The target is an acyl-CoA thioester hydrolase from Alphaproteobacteria. Its binding site is an exposed strand edge flanked by a helix and loops.

Target sequence: MTSESEAAGFRQDDWYCLPLRIYYEDTDAGGIVYYANYLRFAERARTEMLRHAGIEQQAFRAQNGLIFAVSSCQIHYRQPARLDDRIIVKTRVEAMTAARIKMQQEIWRDGDRLTDLEVWIVCLREDGRPARVPSMVKASLELFTREGKAD

Starting minibinder, 63 residues: QKPYDSLTINLNYKGKPISLIFTKEGFKENLKSFKKDIEKIKDPEDRKYAEIIYEQIKEDLEQ

A model of the two together, with the target as the first chain:
Amino acid sequence: MTSESEAAGFRQDDWYCLPLRIYYEDTDAGGIVYYANYLRFAERARTEMLRHAGIEQQAFRAQNGLIFAVSSCQIHYRQPARLDDRIIVKTRVEAMTAARIKMQQEIWRDGDRLTDLEVWIVCLREDGRPARVPSMVKASLELFTREGKAD
Amino acid sequence: QKPYDSLTINLNYKGKPISLIFTKEGFKENLKSFKKDIEKIKDPEDRKYAEIIYEQIKEDLEQ
Repeated sequence: MTSESEAAGFRQDDWYCLPLRIYYEDTDAGGIVYYANYLRFAERARTEMLRHAGIEQQAFRAQNGLIFAVSSCQIHYRQPARLDDRIIVKTRVEAMTAARIKMQQEIWRDGDRLTDLEVWIVCLREDGRPARVPSMVKASLELFTREGKAD
Repeated sequence: QKPYDSLTINLNYKGKPISLIFTKEGFKENLKSFKKDIEKIKDPEDRKYAEIIYEQIKEDLEQ
């Protein structure tokens, strides 16, 4: 049983927020976060948002025969994160279709937005064919759905 | 690990974003065009960061 006091992140309005620290392992020789690691931070944040909403992906797969996969990602690098920075990865659902979930993610250092992403997630059967996003998943994600759906 | 079907990388540039599109094919030609577009960035800080991103991508993909 995981205690709620041990949650990796928190909700603020309709955003799930995951605080992270930048370590040497995240940076290149010049102390700038490696471009690909922003994608890893974003993936971690999406995973933790799902967990916060009650969706544990291994159990979900076992129970439903379904997985979530990224079909496309658009990422905009605006300013670098550097060694020792504290960042917050914010994640919000922008839209859902029958088989896909569109998410907006933003990576902030204090008042500066360093990076933003638009991510399309597809729901798939284990054989790789598209599947409908279960209604209970959509309901669970309402906490983190853009204004006009959550309030 | 399953790769993205596509990944679009956008950099700061006034007006239109400078974009690199990763697919499973054709990224070498896109990378050359991307470098040329970065050289057109007028703001020196934006260009410097864009050049750092370019070099990281190049190292990652052309090793």

The binder's first strand pairs with the target's backbone from C73 to Y77, while its second helix lies across target I32, Y34, Y35 and Y77 to P80. All structures and binding outcomes here are computed predictions, not experimental measurements. Each step makes replacements in the best design so far and is compared with it.

## Step 1: I57Y

Binder I57, in the second helix, packs against target Y35. Put simply, I57Y makes the binder stick less tightly in the prediction. Tyrosine still reaches Y35, but the binder shifts and its I9 loses touch with that ring, suggesting crowding. I57 stays.

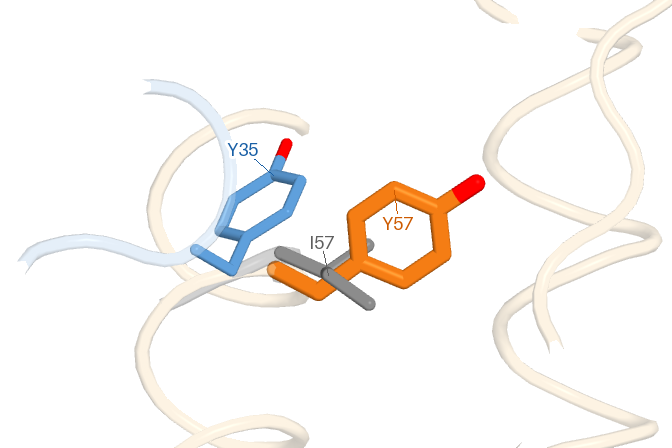
I57Y beside target Y35, with the old side chain gray, the new one orange and target residues blue. Each close-up shows one of several predicted models, with close polar atoms joined by dashes; the description keeps to bonds found in a majority of the models.

## Step 2: I57L

I57L puts an isomer in place of the isoleucine touching target Y35. Predicted binding drops. Leucine keeps the contact, so the cause is unclear, though isoleucine's particular shape may fit best. I57 is retained.

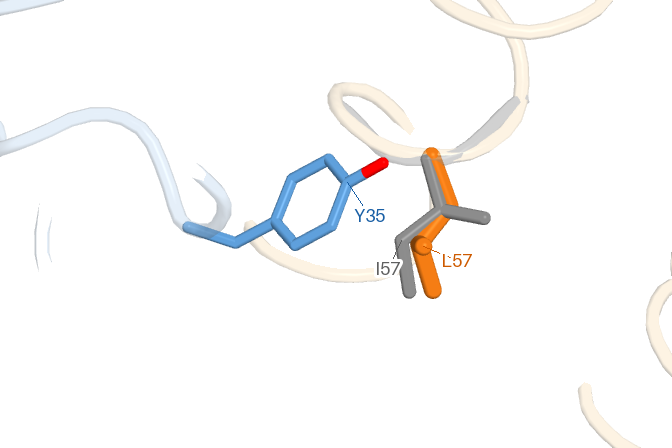
I57L with target Y35.

## Step 3: L7M/N12G

Binder L7, on the first strand, touches target L39 and C73. N12, in the following loop, rests on target R78 and hydrogen-bonds to its backbone. Predicted affinity for L7M/N12G goes up, and both replacements carry forward.

M7 keeps the L39 contact, and G12's backbone bonds to target H76. Binder Y13 now lies against target R78 and Q79, hydrogen-bonding to the latter. Glycine may let the loop settle, but neither replacement can be credited alone.

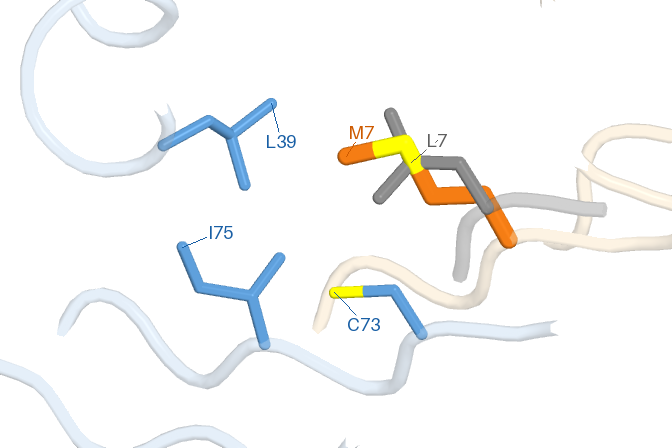
L7M with target L39, C73 and I75.

## Step 4: L11K

Binder L11 ends the first strand and packs on target Y77. Binding-wise, L11K is predicted to be severely impaired. No reliable bound arrangement emerges, perhaps because a charged side chain suits this hydrophobic spot poorly. L11 stays.

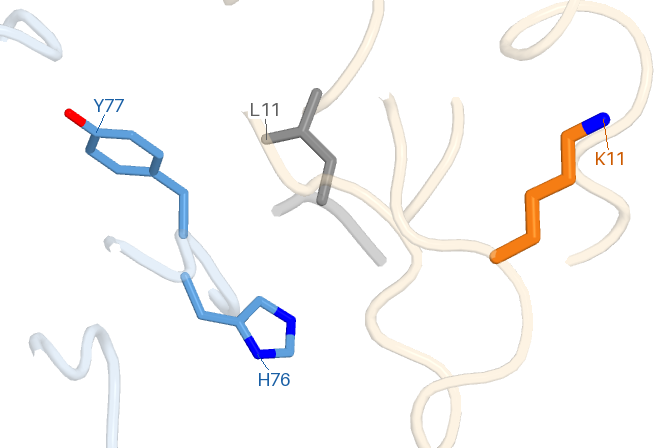
L11K laid onto the earlier design's pose, with target H76 and Y77.

## Step 5: N10Y

Binder N10 pairs through its backbone with target I75 and Y77, and touches H76. With N10Y, the modelled binder sticks about as tightly as before. Tyrosine preserves these contacts and reaches target Q74, while binder Y4 leaves target C73. There seems to be room for a ring but little reward, so N10 remains.

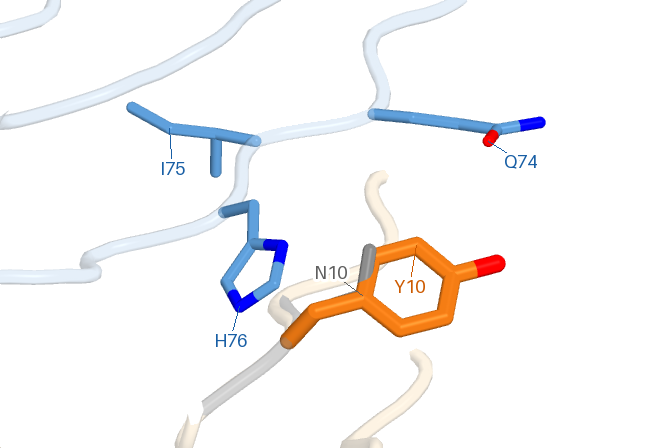
N10Y with target Q74, I75 and H76.

## Step 6: L11S

L11S puts a small polar residue where leucine meets target Y77. Computed binding drops sharply. Serine makes no lasting contact, the binder shifts, and backbone bonds to target S71, C73 and H76 disappear. Leucine, which stays, probably helps hold the whole strand in place.

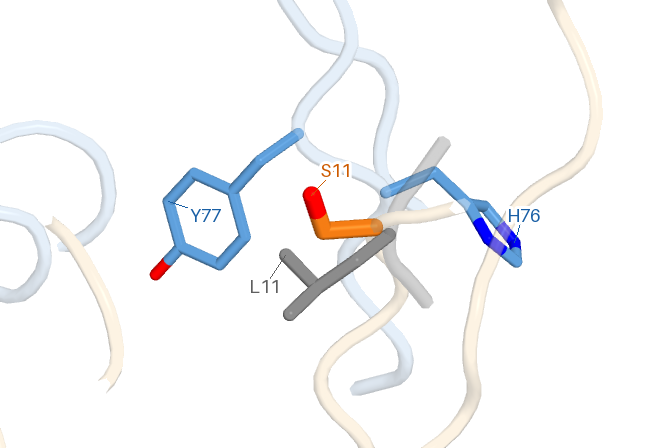
L11S with target H76 and Y77.

## Step 7: M7R

Binder M7 rests against L39 on the target's helix. Predicted affinity for M7R goes far down. Arginine finds no stable partner, and the binder moves, losing backbone bonds to target S71, C73 and I75. A charge likely sits badly on this nonpolar patch, and M7 is kept.

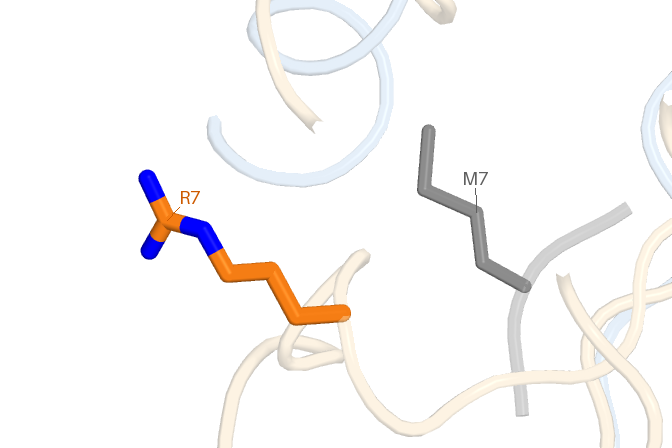
M7R with the old binder laid onto the new pose, and no target residue near enough to draw.

## Step 8: M7F/Y13A

Binder M7 touches target L39, while loop residue Y13 lies on target R78 and Q79 and bonds to Q79. Binding-wise, M7F/Y13A is predicted to be essentially unchanged. F7 reaches target L39, C73 and I75, whereas A13 touches only R78. A gain may offset a loss, or both replacements may be neutral. Neither is adopted.

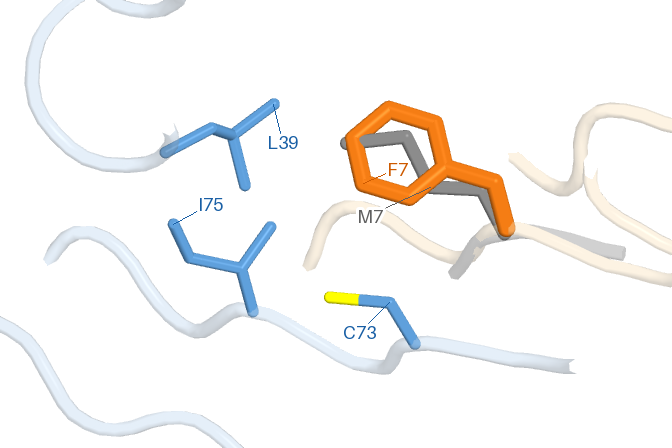
M7F with target L39, C73 and I75.

## Step 9: L11F

L11F sets an aromatic ring where the binder's leucine contacts target Y77. The variant is expected to stick much less tightly. Phenylalanine still meets Y77, but binder G12 and Y13 lose their bonds to target H76 and Q79, and binder Y4 leaves target C73. Shape apparently matters here as well as hydrophobicity. L11 stays.

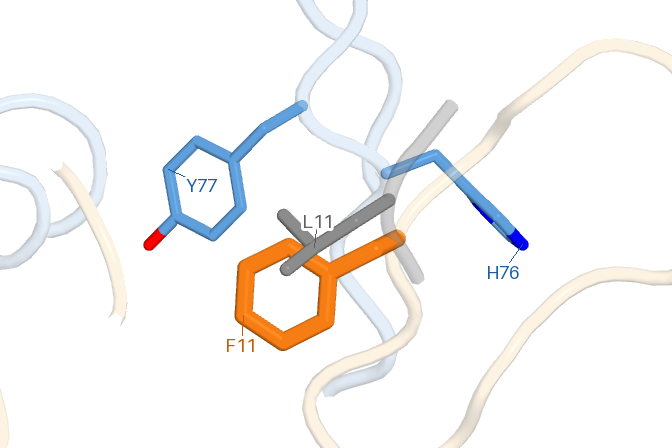
L11F with target H76 and Y77.

## Step 10: L20Q

L20, on the binder's second strand, has no regular contact with the target. Given L20Q, predicted binding rises, and the replacement carries forward. Glutamine also stays off the target, but binder M7 now touches target I75 and N10 gains a bond to its backbone. The effect looks indirect, perhaps a subtle repositioning of the first strand.

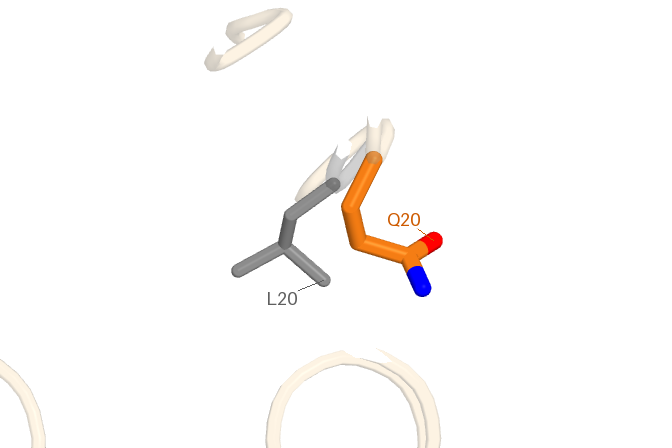
L20Q, with no target residue near enough to draw.

## Step 11: G12S

Binder G12 bonds through its backbone to target H76. Predicted affinity for G12S goes down steeply. Serine adds bonds to target H76 and Y77, yet binder Y13 loses its R78 contact and Q79 bond, and M7 leaves target L39. The loop may need a backbone shape that glycine adopts most easily. G12 stays.

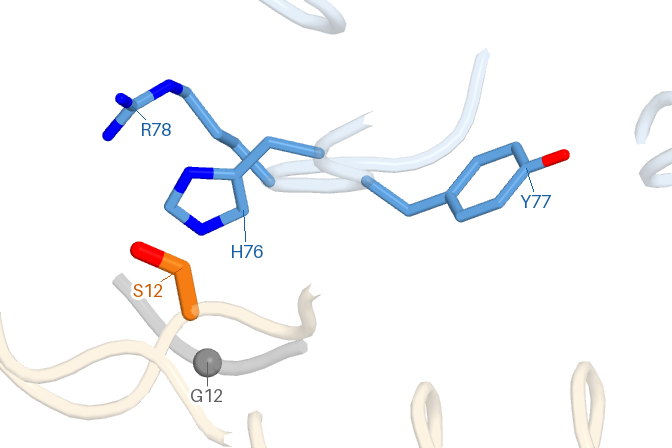
G12S with target H76, Y77 and R78.

## Step 12: Y49T

Binder Y49, in the second helix, covers target Y77, R78, Q79 and P80. Binding-wise, Y49T is greatly impaired in the prediction. Threonine only grazes R78 and P80, and binder N10 loses its added bond to target I75. The side chain is probably too short to fill the space, and Y49 is kept.

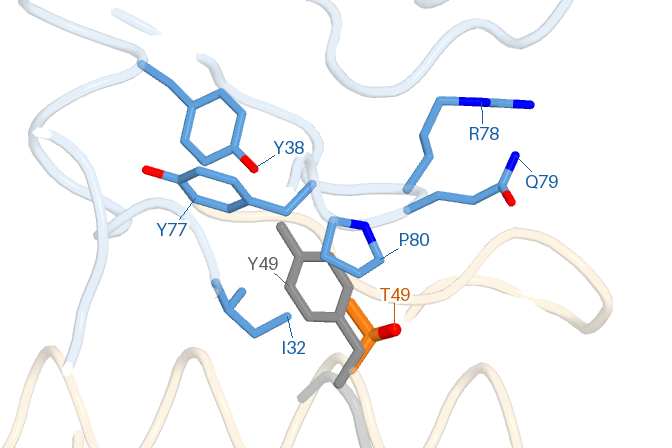
Y49T with target I32, Y38 and Y77 to P80.

## Step 13: Y49W

Y49W enlarges the binder's ring over target Y77 to P80. Put simply, the modelled binder sticks less tightly. Tryptophan holds Y77, Q79 and P80, but trades R78 for target I32. A larger aromatic seems to fill the space with a poorer fit, so tyrosine stays.

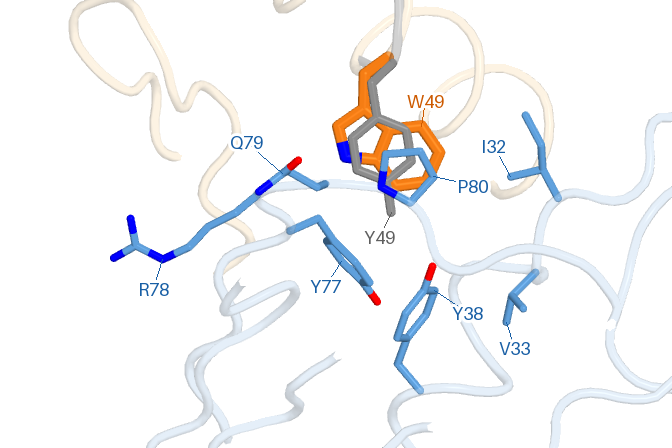
Y49W with target I32, V33, Y38 and Y77 to P80.

## Step 14: G12D

G12D places an acid at the loop glycine whose backbone bonds to target H76. Computed binding drops heavily. Aspartate forms a salt bridge with target R78, but lies near the like charge of target D116, and the H76 bond is gone. As with serine, binder Y13 loses its R78 contact and Q79 bond, again suggesting that a side chain disturbs this loop. G12 remains.

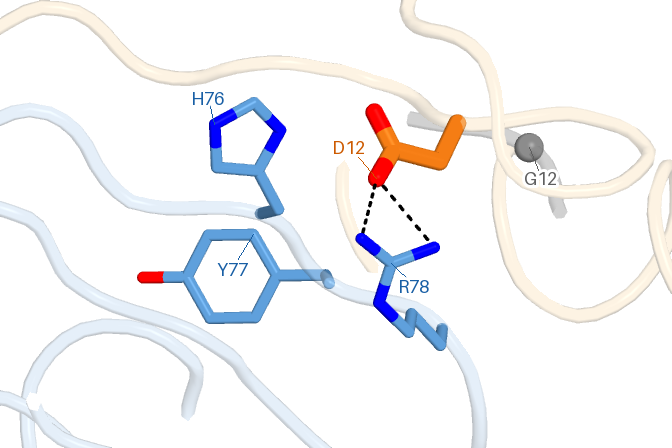
G12D with target H76, Y77 and R78.

## Step 15: Y49L

Y49L removes the binder's ring from target Y77 to P80 while keeping a hydrophobic side chain. Predicted affinity goes down a long way. Leucine touches the same residues, although binder Y13 loses its bond to Q79. The contacts explain little of the drop, but a flat ring may cover this surface better. Y49 stays.

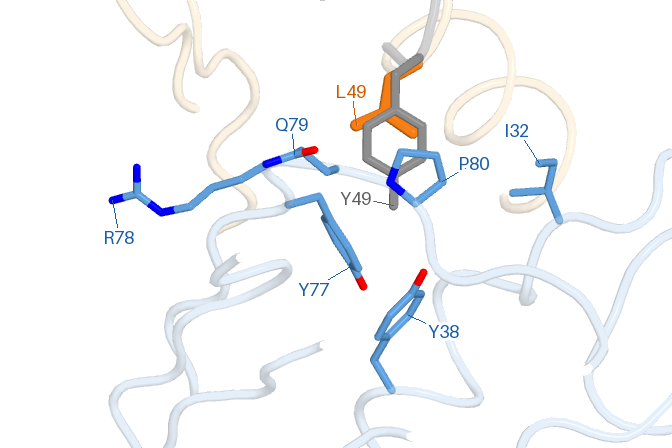
Y49L with target I32, Y38 and Y77 to P80.

## Step 16: N10T

Binder N10 pairs with target I75 and Y77, makes an extra bond to the I75 backbone, and touches H76. Binding-wise, N10T is predicted to be improved, and it carries forward. Threonine keeps the pairing and the H76 contact but lacks the extra bond, so no new contact explains the gain. Its branched side chain favors strand geometry and may steady the pairing.

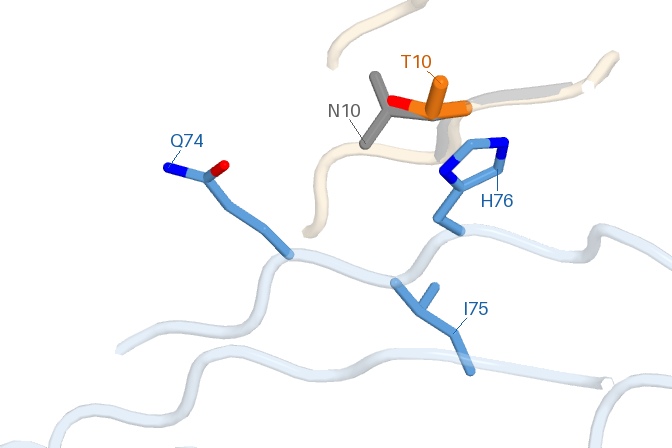
N10T with target Q74, I75 and H76.

## Step 17: Y49D

Y49D puts a short acid in place of the binder's tyrosine over target Y77 to P80. The variant is expected to stick far less tightly. Aspartate merely brushes P80, and a new contact between binder P17 and target H76 does not make up the loss. Missing ring packing is the likely cause, and Y49 is retained.

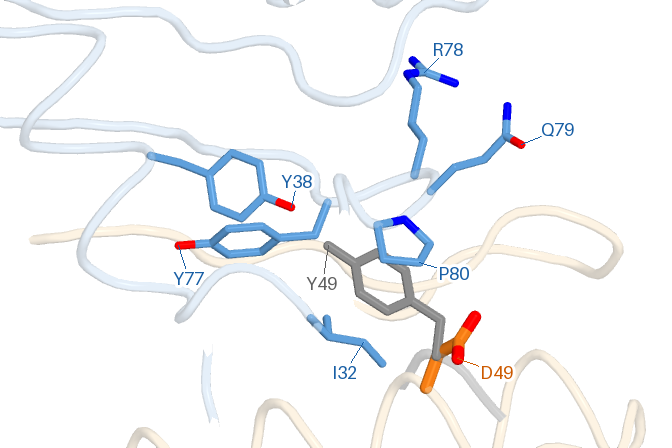
Y49D with target I32, Y38 and Y77 to P80.

## Step 18: Y13E

Binder Y13 rests on target R78 and Q79 and hydrogen-bonds to Q79. Given Y13E, predicted binding stays about level. Glutamate gives up Q79 but forms a salt bridge with R78, and binder P17 touches target H76. These interactions may roughly balance, and Y13 is kept.

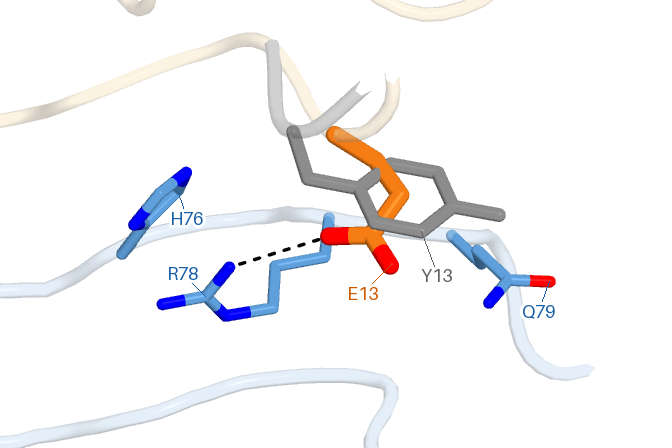
Y13E with target H76, R78 and Q79.

## Step 19: Y49E

Y49E places a longer acid where the binder's tyrosine spans target Y77 to P80. Predicted affinity goes down sharply. Glutamate contacts only P80 and forms no salt bridge with R78, so it apparently offers little in place of the ring. Y49 stays.

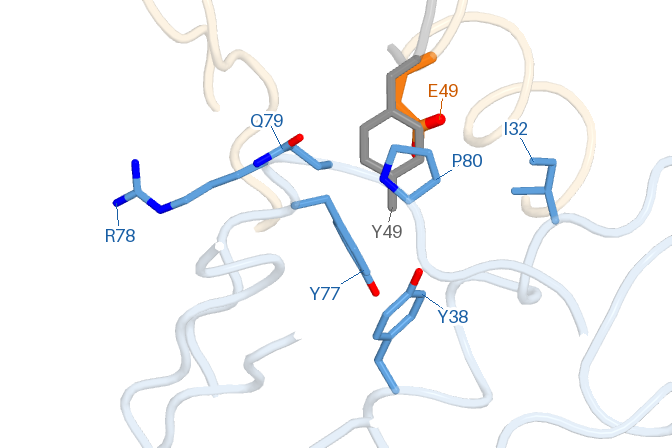
Y49E with target I32, Y38 and Y77 to P80.

## What the target wants

The best design overall carries L7M/N10T/N12G/L20Q. It is predicted to bind far better than the start, with a confidently modelled interface.

Final sequence: QKPYDSMTITLGYKGKPISQIFTKEGFKENLKSFKKDIEKIKDPEDRKYAEIIYEQIKEDLEQ

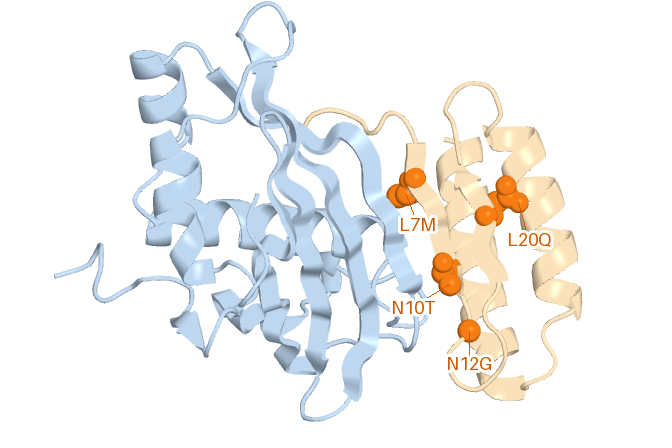
The final complex, with the target pale blue, the binder pale orange and side chains that differ from the start as orange spheres.

The predictions favor a binder strand whose positions 8 and 10 pair with the backbone of target C73, I75 and Y77, with threonine preferred at 10. Binder position 7 needs a nonpolar side chain, such as methionine, against target L39 and I75. Position 11 favors leucine against target Y77, and position 12 glycine. Position 13 is more forgiving, accepting tyrosine or glutamate beside target R78. Away from the interface, glutamine is favored over leucine at binder position 20.

On the binder's helix, the predictions favor tyrosine at 49 over target Y77 to P80, and isoleucine at 57 against target Y35. Binder I52, I53, Q56 and D60 complete this face, with Q56 hydrogen-bonding to target D28 and D60 to target Y35, though none of them was varied.

The changes to avoid, by these predictions, are a positive charge at binder position 7 or 11, a small polar or aromatic residue at 11, serine or aspartate at 12, and above all loss of the ring at 49. An added hydrogen bond or salt bridge appears to be worth little when it disrupts the packing around it.